Side-chain changes in a minibinder against LolB

The binder covers a patch of strands, loops and short helices on the lipoprotein insertase outer membrane protein LolB from Simiduia. This surface mixes hydrophobic side chains with glutamines and acidic residues, and the 90-residue minibinder meets it mainly through helices 1 and 3. All structures and outcomes here are computed rather than measured, with effects on binding read from models of the complex.

Target sequence: MTRISNLLCSWRQLALVLAGALLLQACAGKHIPVPADALLDQREQQLMRLEHWSFKGKLGVKAPGESASIYITWDQQKQDYVISLQGPLGQGSAKVLGSNSGATLEQDGEHYQSDDVETLVFQQFGWQLPVHQLKYWLRALPSPASADRRQLMRDEQGLLLSQQQAGWRMEYSQYHWVGEQALPGKIKAESSSLGVRLILVINQWQLGAKTLGANQ

Starting binder: SEEERRELDRLMRRLHREFMSPLYPYYKSGGPPSDEEKEELKEEYREYRRKLDELEERARRSGNSAALSFFYRLRRRFVSYLFNQFLSNQ

Predicted structure:
């Protein structure tokens, strides 16, 4: 006997399958790409979407015959950012204020401006730093601007231990929890072209709209 | 004095920018300079280093070694690597 309820159950199951297919097509139609090797887990995807974050830390530079440290803060608010650098014992300071439209560097009462923060850094410091990629690497994320994902290594919990992109190799350690996120407390970075090793120790992360300097 | 330190820092940053200007096209394009261009850049680098050494000595002698900051030392190192990158025969 073909009861109406049996037909309705079959039709509802077919409708659920069709609705599910439509939802999958809609998600694919949004073109929210998973990186080429699909290595981002759900925690990392949430971290990638975070629009407001900041940290404070100490950057050590090791090179032949040189050892120095600098205090660094990074405050990210959507597309805008402020990076503050201060040498030990008041040995200079610099501040980079950036946006989608360009960047300004402030140093010792002087102001320099460019449409491109990386050009600004090169012209003022001689540094070949991929600033737009650093906002990802510092959070232990691969940068979407680089296709090379083959150097990602993770621990058993899925936390990034190392990666290599754009001629930089990063090693991550001393993770601690900030809310529901695990973020690195120590980053070792090397540039093969520069022959420089950097060690960043991060004392404080803030996630969300609050900046490190806002609470006093 | 703090005025002397800032002036020395300003002079060293200016010298740096003057040397970096001839290198910018090769950084932007990624193409190597010609053999003649390499020799000109090598001579400019020697003059940059000579002037920089003079400013460093002036900073030490005048008691303004604070002008030889972390940023100064990092600039010097990066300039050295950029010079080798663009003028290497490798």

Each mutant is made from, and compared with, the reference, meaning the best design so far. Changed residues always belong to the binder.

1. Arg13, in helix 1, lies against the target's Gln107 and forms salt bridges with its Asp108 and Glu110. What happens on changing Arg13 to Trp? Prediction: The modelled interaction gets weaker. The mutant cannot be placed reliably on LolB, so its contacts are unknown, but a neutral ring is probably a poor substitute for a positive charge beside these acids.

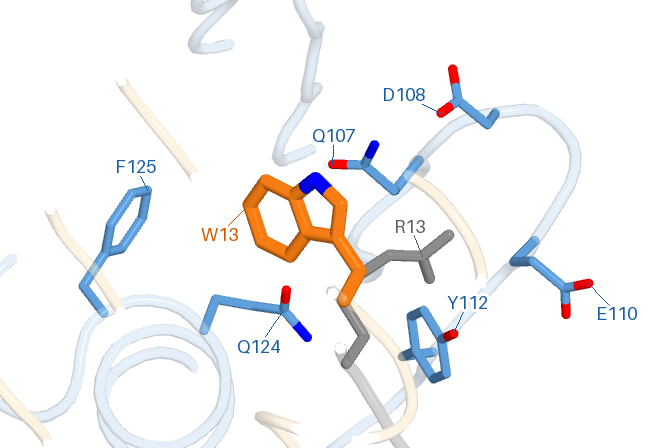
Arg13 to Trp near target Gln107, Asp108 and Glu110, with the old side chain gray, the new one orange and target residues blue. Only one of the repeated predictions is pictured each time, with dashes for its possible hydrogen bonds; some don't hold up in repeat predictions, and the text doesn't count them.

2. His16 in helix 1 rests on target Gln124, and Leu74 in helix 3 on target Trp127. What comes of changing His16 to Tyr and Leu74 to Tyr? Prediction: The pair is strongly disfavored by the calculation, and no dependable binding arrangement emerges. Either larger ring might crowd the interface.

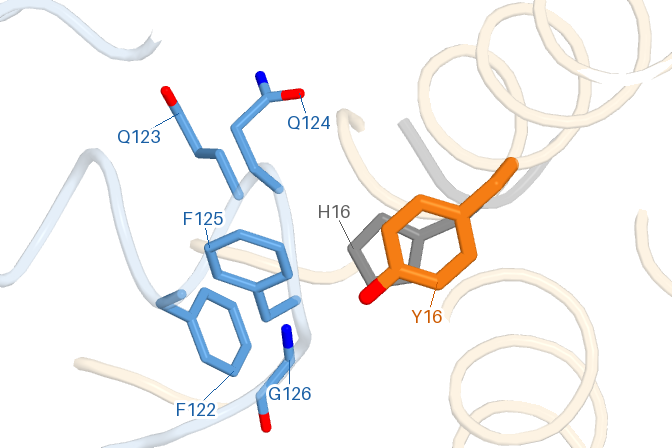
His16 to Tyr, beside the target stretch from Phe122 to Gly126.

3. Arg13 pairs with the target's acids, while Phe70 in helix 3 contacts target Val61, Ala68 and Ile70. How do Arg13 to Asn and Phe70 to Asp fare together? Prediction: They are predicted to be very damaging, leaving the binder's position uncertain. Losing the salt bridges and putting a charge against hydrophobic strands are both plausible causes.

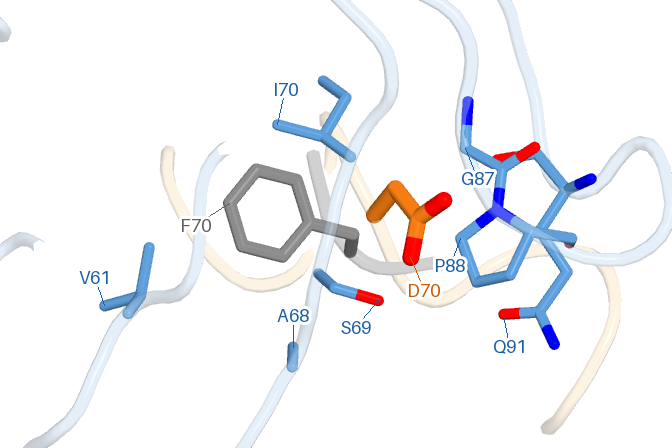
Phe70 to Asp, overlaid on the earlier design's pose, near target Val61, Ala68 and Ile70.

4. His16 touches target Gln124, and Leu82 in helix 3 meets target Phe122, Gly126 and Gln128. What follows from His16 to Thr with Leu82 to Gln? Prediction: The modelled interaction gets stronger, and this mutant becomes the reference. Thr16 only grazes target Gln123 and Gln124, Gln82 lies against target Leu194, and the binder's Ser21 gains a hydrogen bond to target Gln123. A smaller residue at 16 or a polar one at 82 may let the helices settle differently, but their effects cannot be separated.

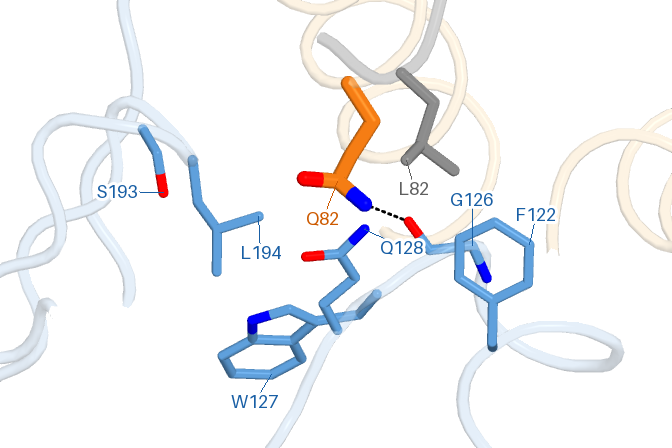
Leu82 to Gln, with target Phe122, Gly126, Gln128 and Leu194.

5. In helix 1, Arg17 hydrogen-bonds to target Tyr112 and leans on target Gln124, while Met20 covers target Phe122 and Gly126. What about Arg17 to Ala plus Met20 to Gln? Prediction: The changes are predicted to destabilize the complex greatly. No trustworthy placement is found, perhaps because a hydrogen bond and a hydrophobic contact are given up at once.

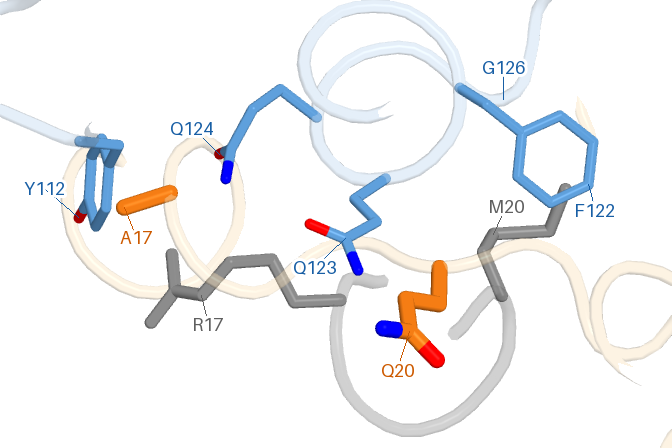
Arg17 to Ala and Met20 to Gln, overlaid on the earlier design's pose, near target Tyr112 and Phe122.

6. Phe70, at the start of helix 3, now contacts target Ala68, Ile70 and Pro88. What does Phe70 to Pro do? Prediction: The change is favored by the calculation and is carried forward. Pro70 merely brushes target Ala68 and Gln91. Elsewhere, binder Tyr24 reaches target Glu118, binder Leu74 meets target Ala68, and binder Tyr81 hydrogen-bonds to the backbone of target Ser192. Proline often suits a helix's first turn, and its compact ring may let other residues sit closer.

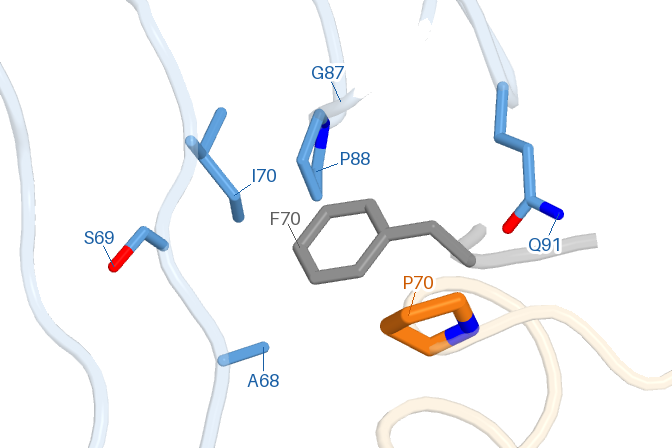
Phe70 to Pro, with target Ala68, Ile70, Pro88 and Gln91.

7. Asp9 in helix 1 sits near the like charge of target Asp108, and Val79 in helix 3 skims target Gly126. How does the design respond to Asp9 to Asn and Val79 to Pro? Prediction: The modelled interaction gets much weaker, with no well-defined complex. A proline within helix 3 probably disrupts it, which would mask any relief of charge repulsion.

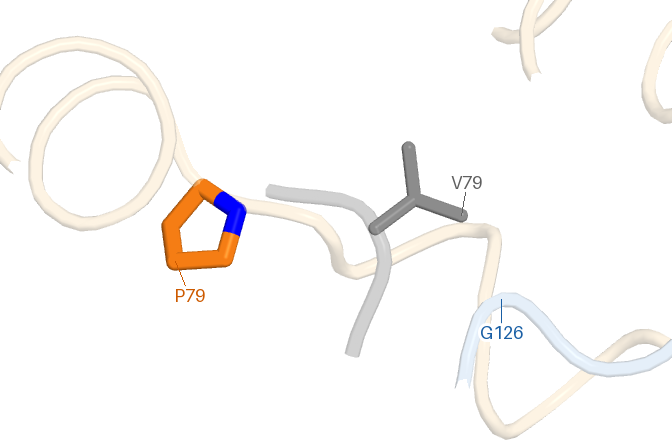
Val79 to Pro, overlaid on the earlier design's pose, beside target Gly126.

8. Leu74 fits against Val61 and Ala68 on the target's strands. What is the effect of Leu74 to Phe? Prediction: It is disfavored by the calculation. The ring reaches further, to target residues including Leu59, Ile70 and Trp127, but binder Ser21 and Tyr24 lose their hydrogen bonds to target Gln123 and Asp116. The added bulk may shift the whole binder.

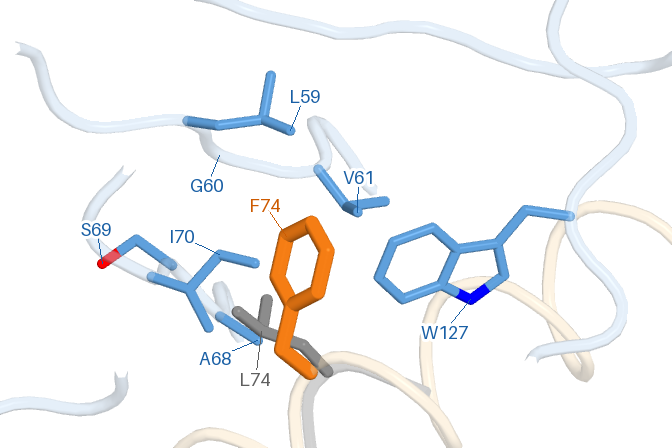
Leu74 to Phe, with the old binder overlaid on the new pose, among target Val61, Ala68, Ile70 and Trp127.

9. Arg10 in helix 1 forms salt bridges with target Asp108 and Glu110. Where does Arg10 to Lys leave the design? Prediction: The change is predicted to be tolerated, with no clear gain, so the reference stays. Lys10 still touches Glu110 but makes neither salt bridge, suggesting that these particular bridges contribute little.

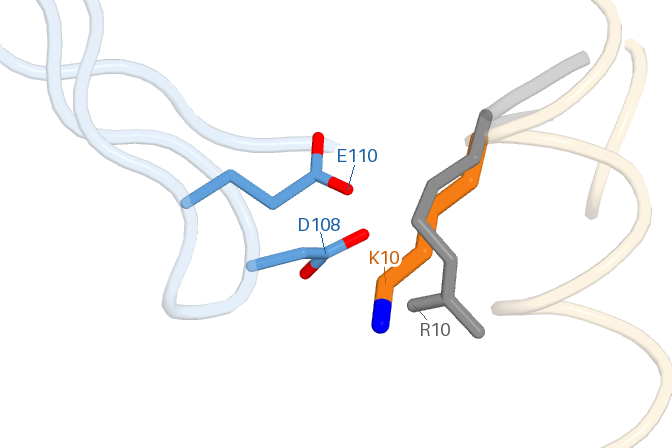
Arg10 to Lys, beside target Asp108 and Glu110.

10. In helix 1, Ser21 hydrogen-bonds to target Gln123, and Tyr27 rests on target Phe122 and Gln128. What results from Ser21 to His with Tyr27 to Phe? Prediction: The modelled interaction is about unchanged, and neither change is kept. His21 preserves the hydrogen bond and Phe27 the packing, so the tyrosine hydroxyl seems dispensable.

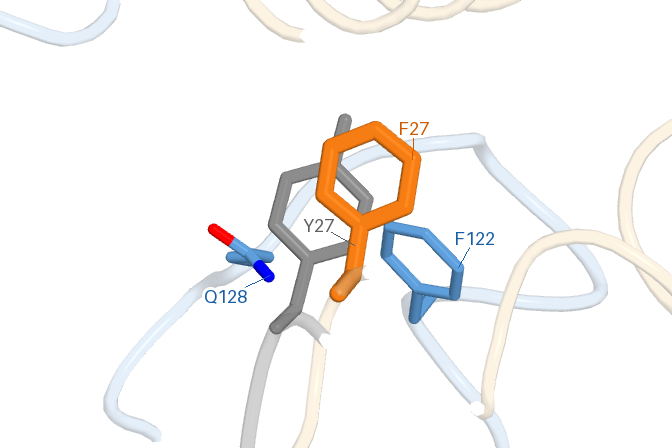
Tyr27 to Phe, with target Phe122 and Gln128.

11. Met20 contacts target Phe122 and Gly126. Tyr81 in helix 3 lies along target Ser193, Leu194 and Gly195 and bonds to the backbone of target Ser192. What do Met20 to Phe and Tyr81 to Arg bring? Prediction: Together they are predicted to be highly damaging. Phe20 keeps the same partners, whereas Arg81 holds only Gly195, through packing and a backbone hydrogen bond. Losing the ring against Leu194 may be costly, though bulk at 20 could also matter.

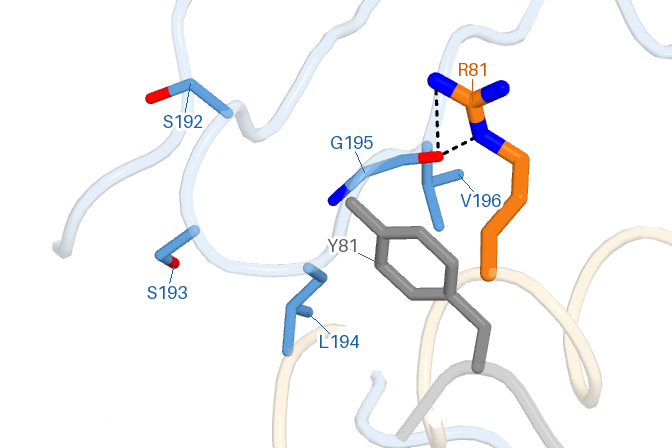
Tyr81 to Arg, beside the target stretch from Ser192 to Val196.

12. Leu68, in the loop before helix 3, and Phe83, within that helix, make no lasting contact with LolB. What happens with Leu68 to Asp and Phe83 to Leu? Prediction: The pair is predicted to stabilize the complex and joins the reference. Asp68 just reaches target Gln91, and Leu83 still has no steady partner. Binder Ser69 gains a hydrogen bond to the Gln91 backbone, and binder Pro70 settles against the same residue. The benefit may be indirect, perhaps through a repositioned loop, and belongs to neither change with certainty.

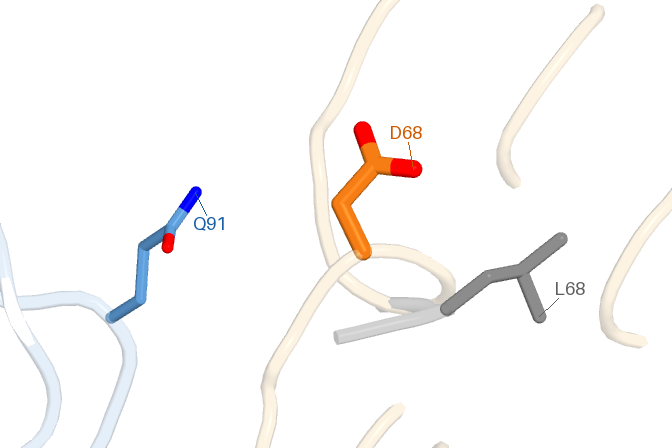
Leu68 to Asp, near target Gln91.

13. Arg17 engages target Tyr112 and Gln124, while Tyr27 covers target Phe122 and Gln128. How do Arg17 to Asn and Tyr27 to Thr turn out? Prediction: The calculation strongly disfavors them. Asn17 makes only glancing contact with target Gln123 and Gln124, as does Thr27 with Gln128. Both side chains appear too short to do the work of the originals.

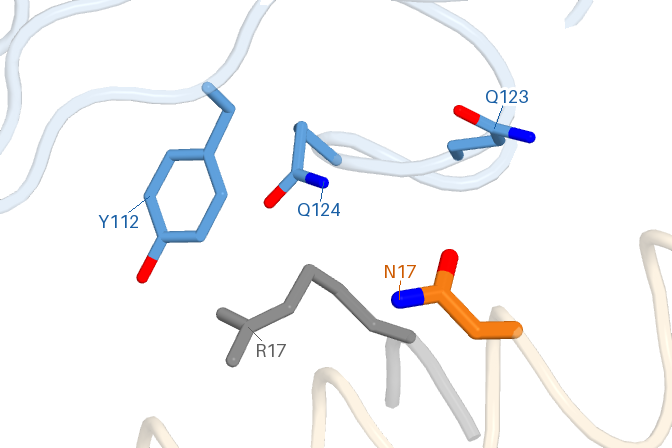
Arg17 to Asn, with target Tyr112, Gln123 and Gln124.

14. The ring of Tyr27 spans target Phe122 and Gln128. What does Tyr27 to Leu do alone? Prediction: The modelled interaction gets weaker. Leu27 retains Phe122 but not Gln128, and binder Phe86 loses its own contact with Phe122. Since phenylalanine kept both partners, the reach and flat face of a ring probably matter here.

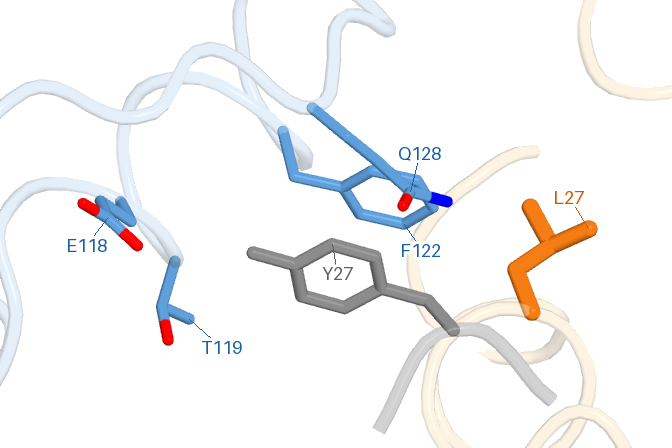
Tyr27 to Leu, near target Thr119, Phe122 and Gln128.

15. Phe71 in helix 3 sits among target Ile70, Leu85, Gln86, Gly92 and Ser93. What follows from Phe71 to Arg? Prediction: The change is predicted to destabilize the complex severely. Arg71 keeps only Gly92, hydrogen-bonding to its backbone, and binder Ser69 and Pro70 lose their contacts with target Gln91. A flexible, charged side chain likely cannot replace a ring on this partly hydrophobic surface.

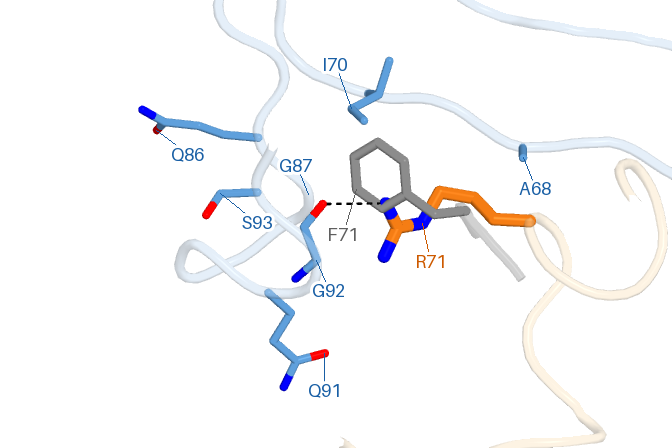
Phe71 to Arg, with target Ile70, Gln86, Gly92 and Ser93.

16. In helix 3, Arg73 forms a salt bridge with target Glu66 and bonds to the backbone of target Ser67, while Gln82 now hydrogen-bonds to target Gln128. What about Arg73 to Tyr with Gln82 to Met? Prediction: The modelled interaction gets far weaker. Tyr73 lies against target Glu66 and Ala68, and Met82 against target Phe122. This packing apparently fails to repay the lost polar bonds, though either change could dominate.

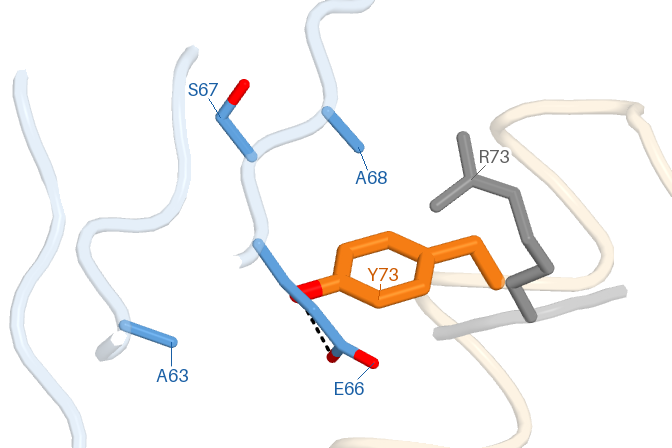
Arg73 to Tyr, beside target Glu66, Ser67 and Ala68.

17. Pro70 rests on target Gln91. How does Pro70 to Trp fare? Prediction: It is heavily disfavored by the calculation. Trp70 contacts target Ile70, Leu85, Gly87 and Gln91 and bonds to the backbone of target Gln91 and Gly92. However, binder Phe71 loses Ile70 and binder Ser69 loses its bond to Gln91, so the large ring may be displacing its neighbors.

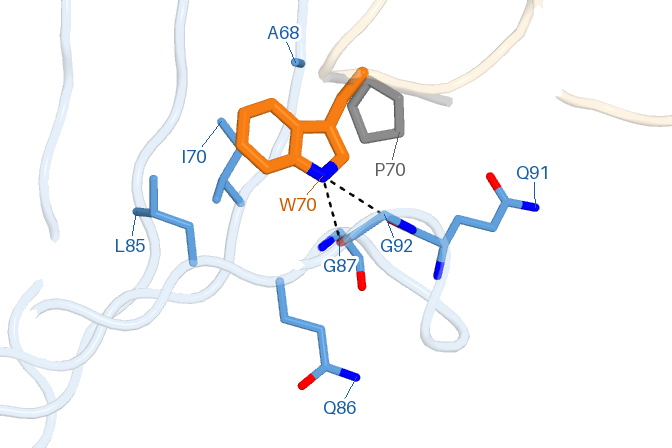
Pro70 to Trp, among target Ile70, Leu85, Gln91 and Gly92.

18. Pro70 touches target Gln91, and Arg77, further along helix 3, touches target Glu66. What comes of Pro70 to Tyr and Arg77 to Met? Prediction: This mutant is predicted to be very damaging. Tyr70 bonds to the backbone of target Ser69 and meets target Gly87, Pro88 and Gln91, while Met77 contacts target Val61 and Glu66. The binder's own Ser69 again loses its bond to Gln91. Bulk at 70 is a likely cause, although Met77 may contribute.

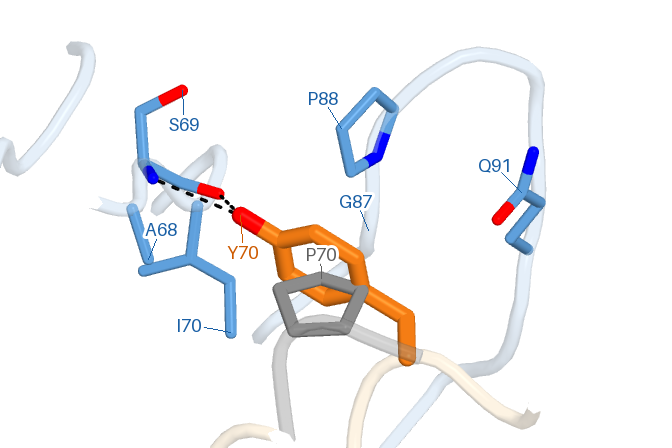
Pro70 to Tyr, with target Ser69, Gly87, Pro88 and Gln91.

The best design overall is mutant 12, which carries His16 to Thr, Leu68 to Asp, Phe70 to Pro, Leu82 to Gln and Phe83 to Leu. Its modelled interaction is much stronger than that of the starting binder, and its interface is predicted with confidence.

Final binder: SEEERRELDRLMRRLTREFMSPLYPYYKSGGPPSDEEKEELKEEYREYRRKLDELEERARRSGNSAADSPFYRLRRRFVSYQLNQFLSNQ

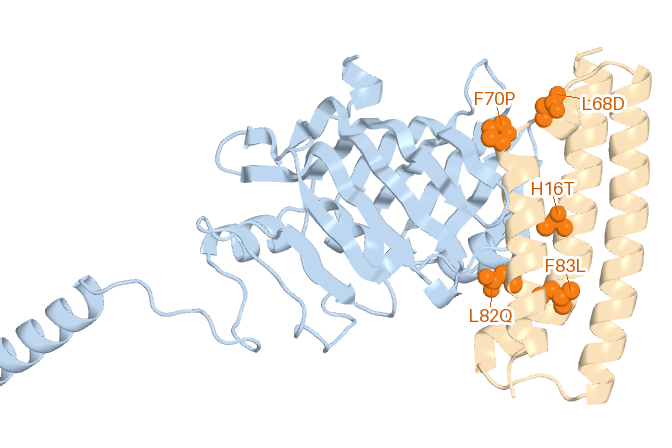
The whole final complex, with the target pale blue, the binder pale orange and side chains that differ from the start as orange spheres.

What does LolB want from a binder? On helix 3, the predictions favor a compact proline at 70, an aromatic ring at 71 against target Ile70 and Leu85, and leucine rather than a ring at 74, against target Val61 and Ala68. Paired changes give less certain support to arginine at 73 for target Glu66, tyrosine at 81 along target Leu194, glutamine at 82 for target Gln128, and aspartate at 68 together with leucine at 83.

On helix 1, they favor arginine at 13 facing the target's acidic patch, and an aromatic ring at 27 across target Phe122 and Gln128, while position 10 accepts arginine or lysine. Threonine at 16, arginine at 17 reaching target Tyr112, and methionine at 20 on target Phe122 are also preferred, though only on the evidence of paired changes.

The predictions argue against bulky rings at 70 and 74, a charge in place of the ring at 71, and probably against proline in the middle of helix 3 or a short side chain at 17. In these models, a side chain that touches more of LolB can still weaken the complex when contacts elsewhere are lost.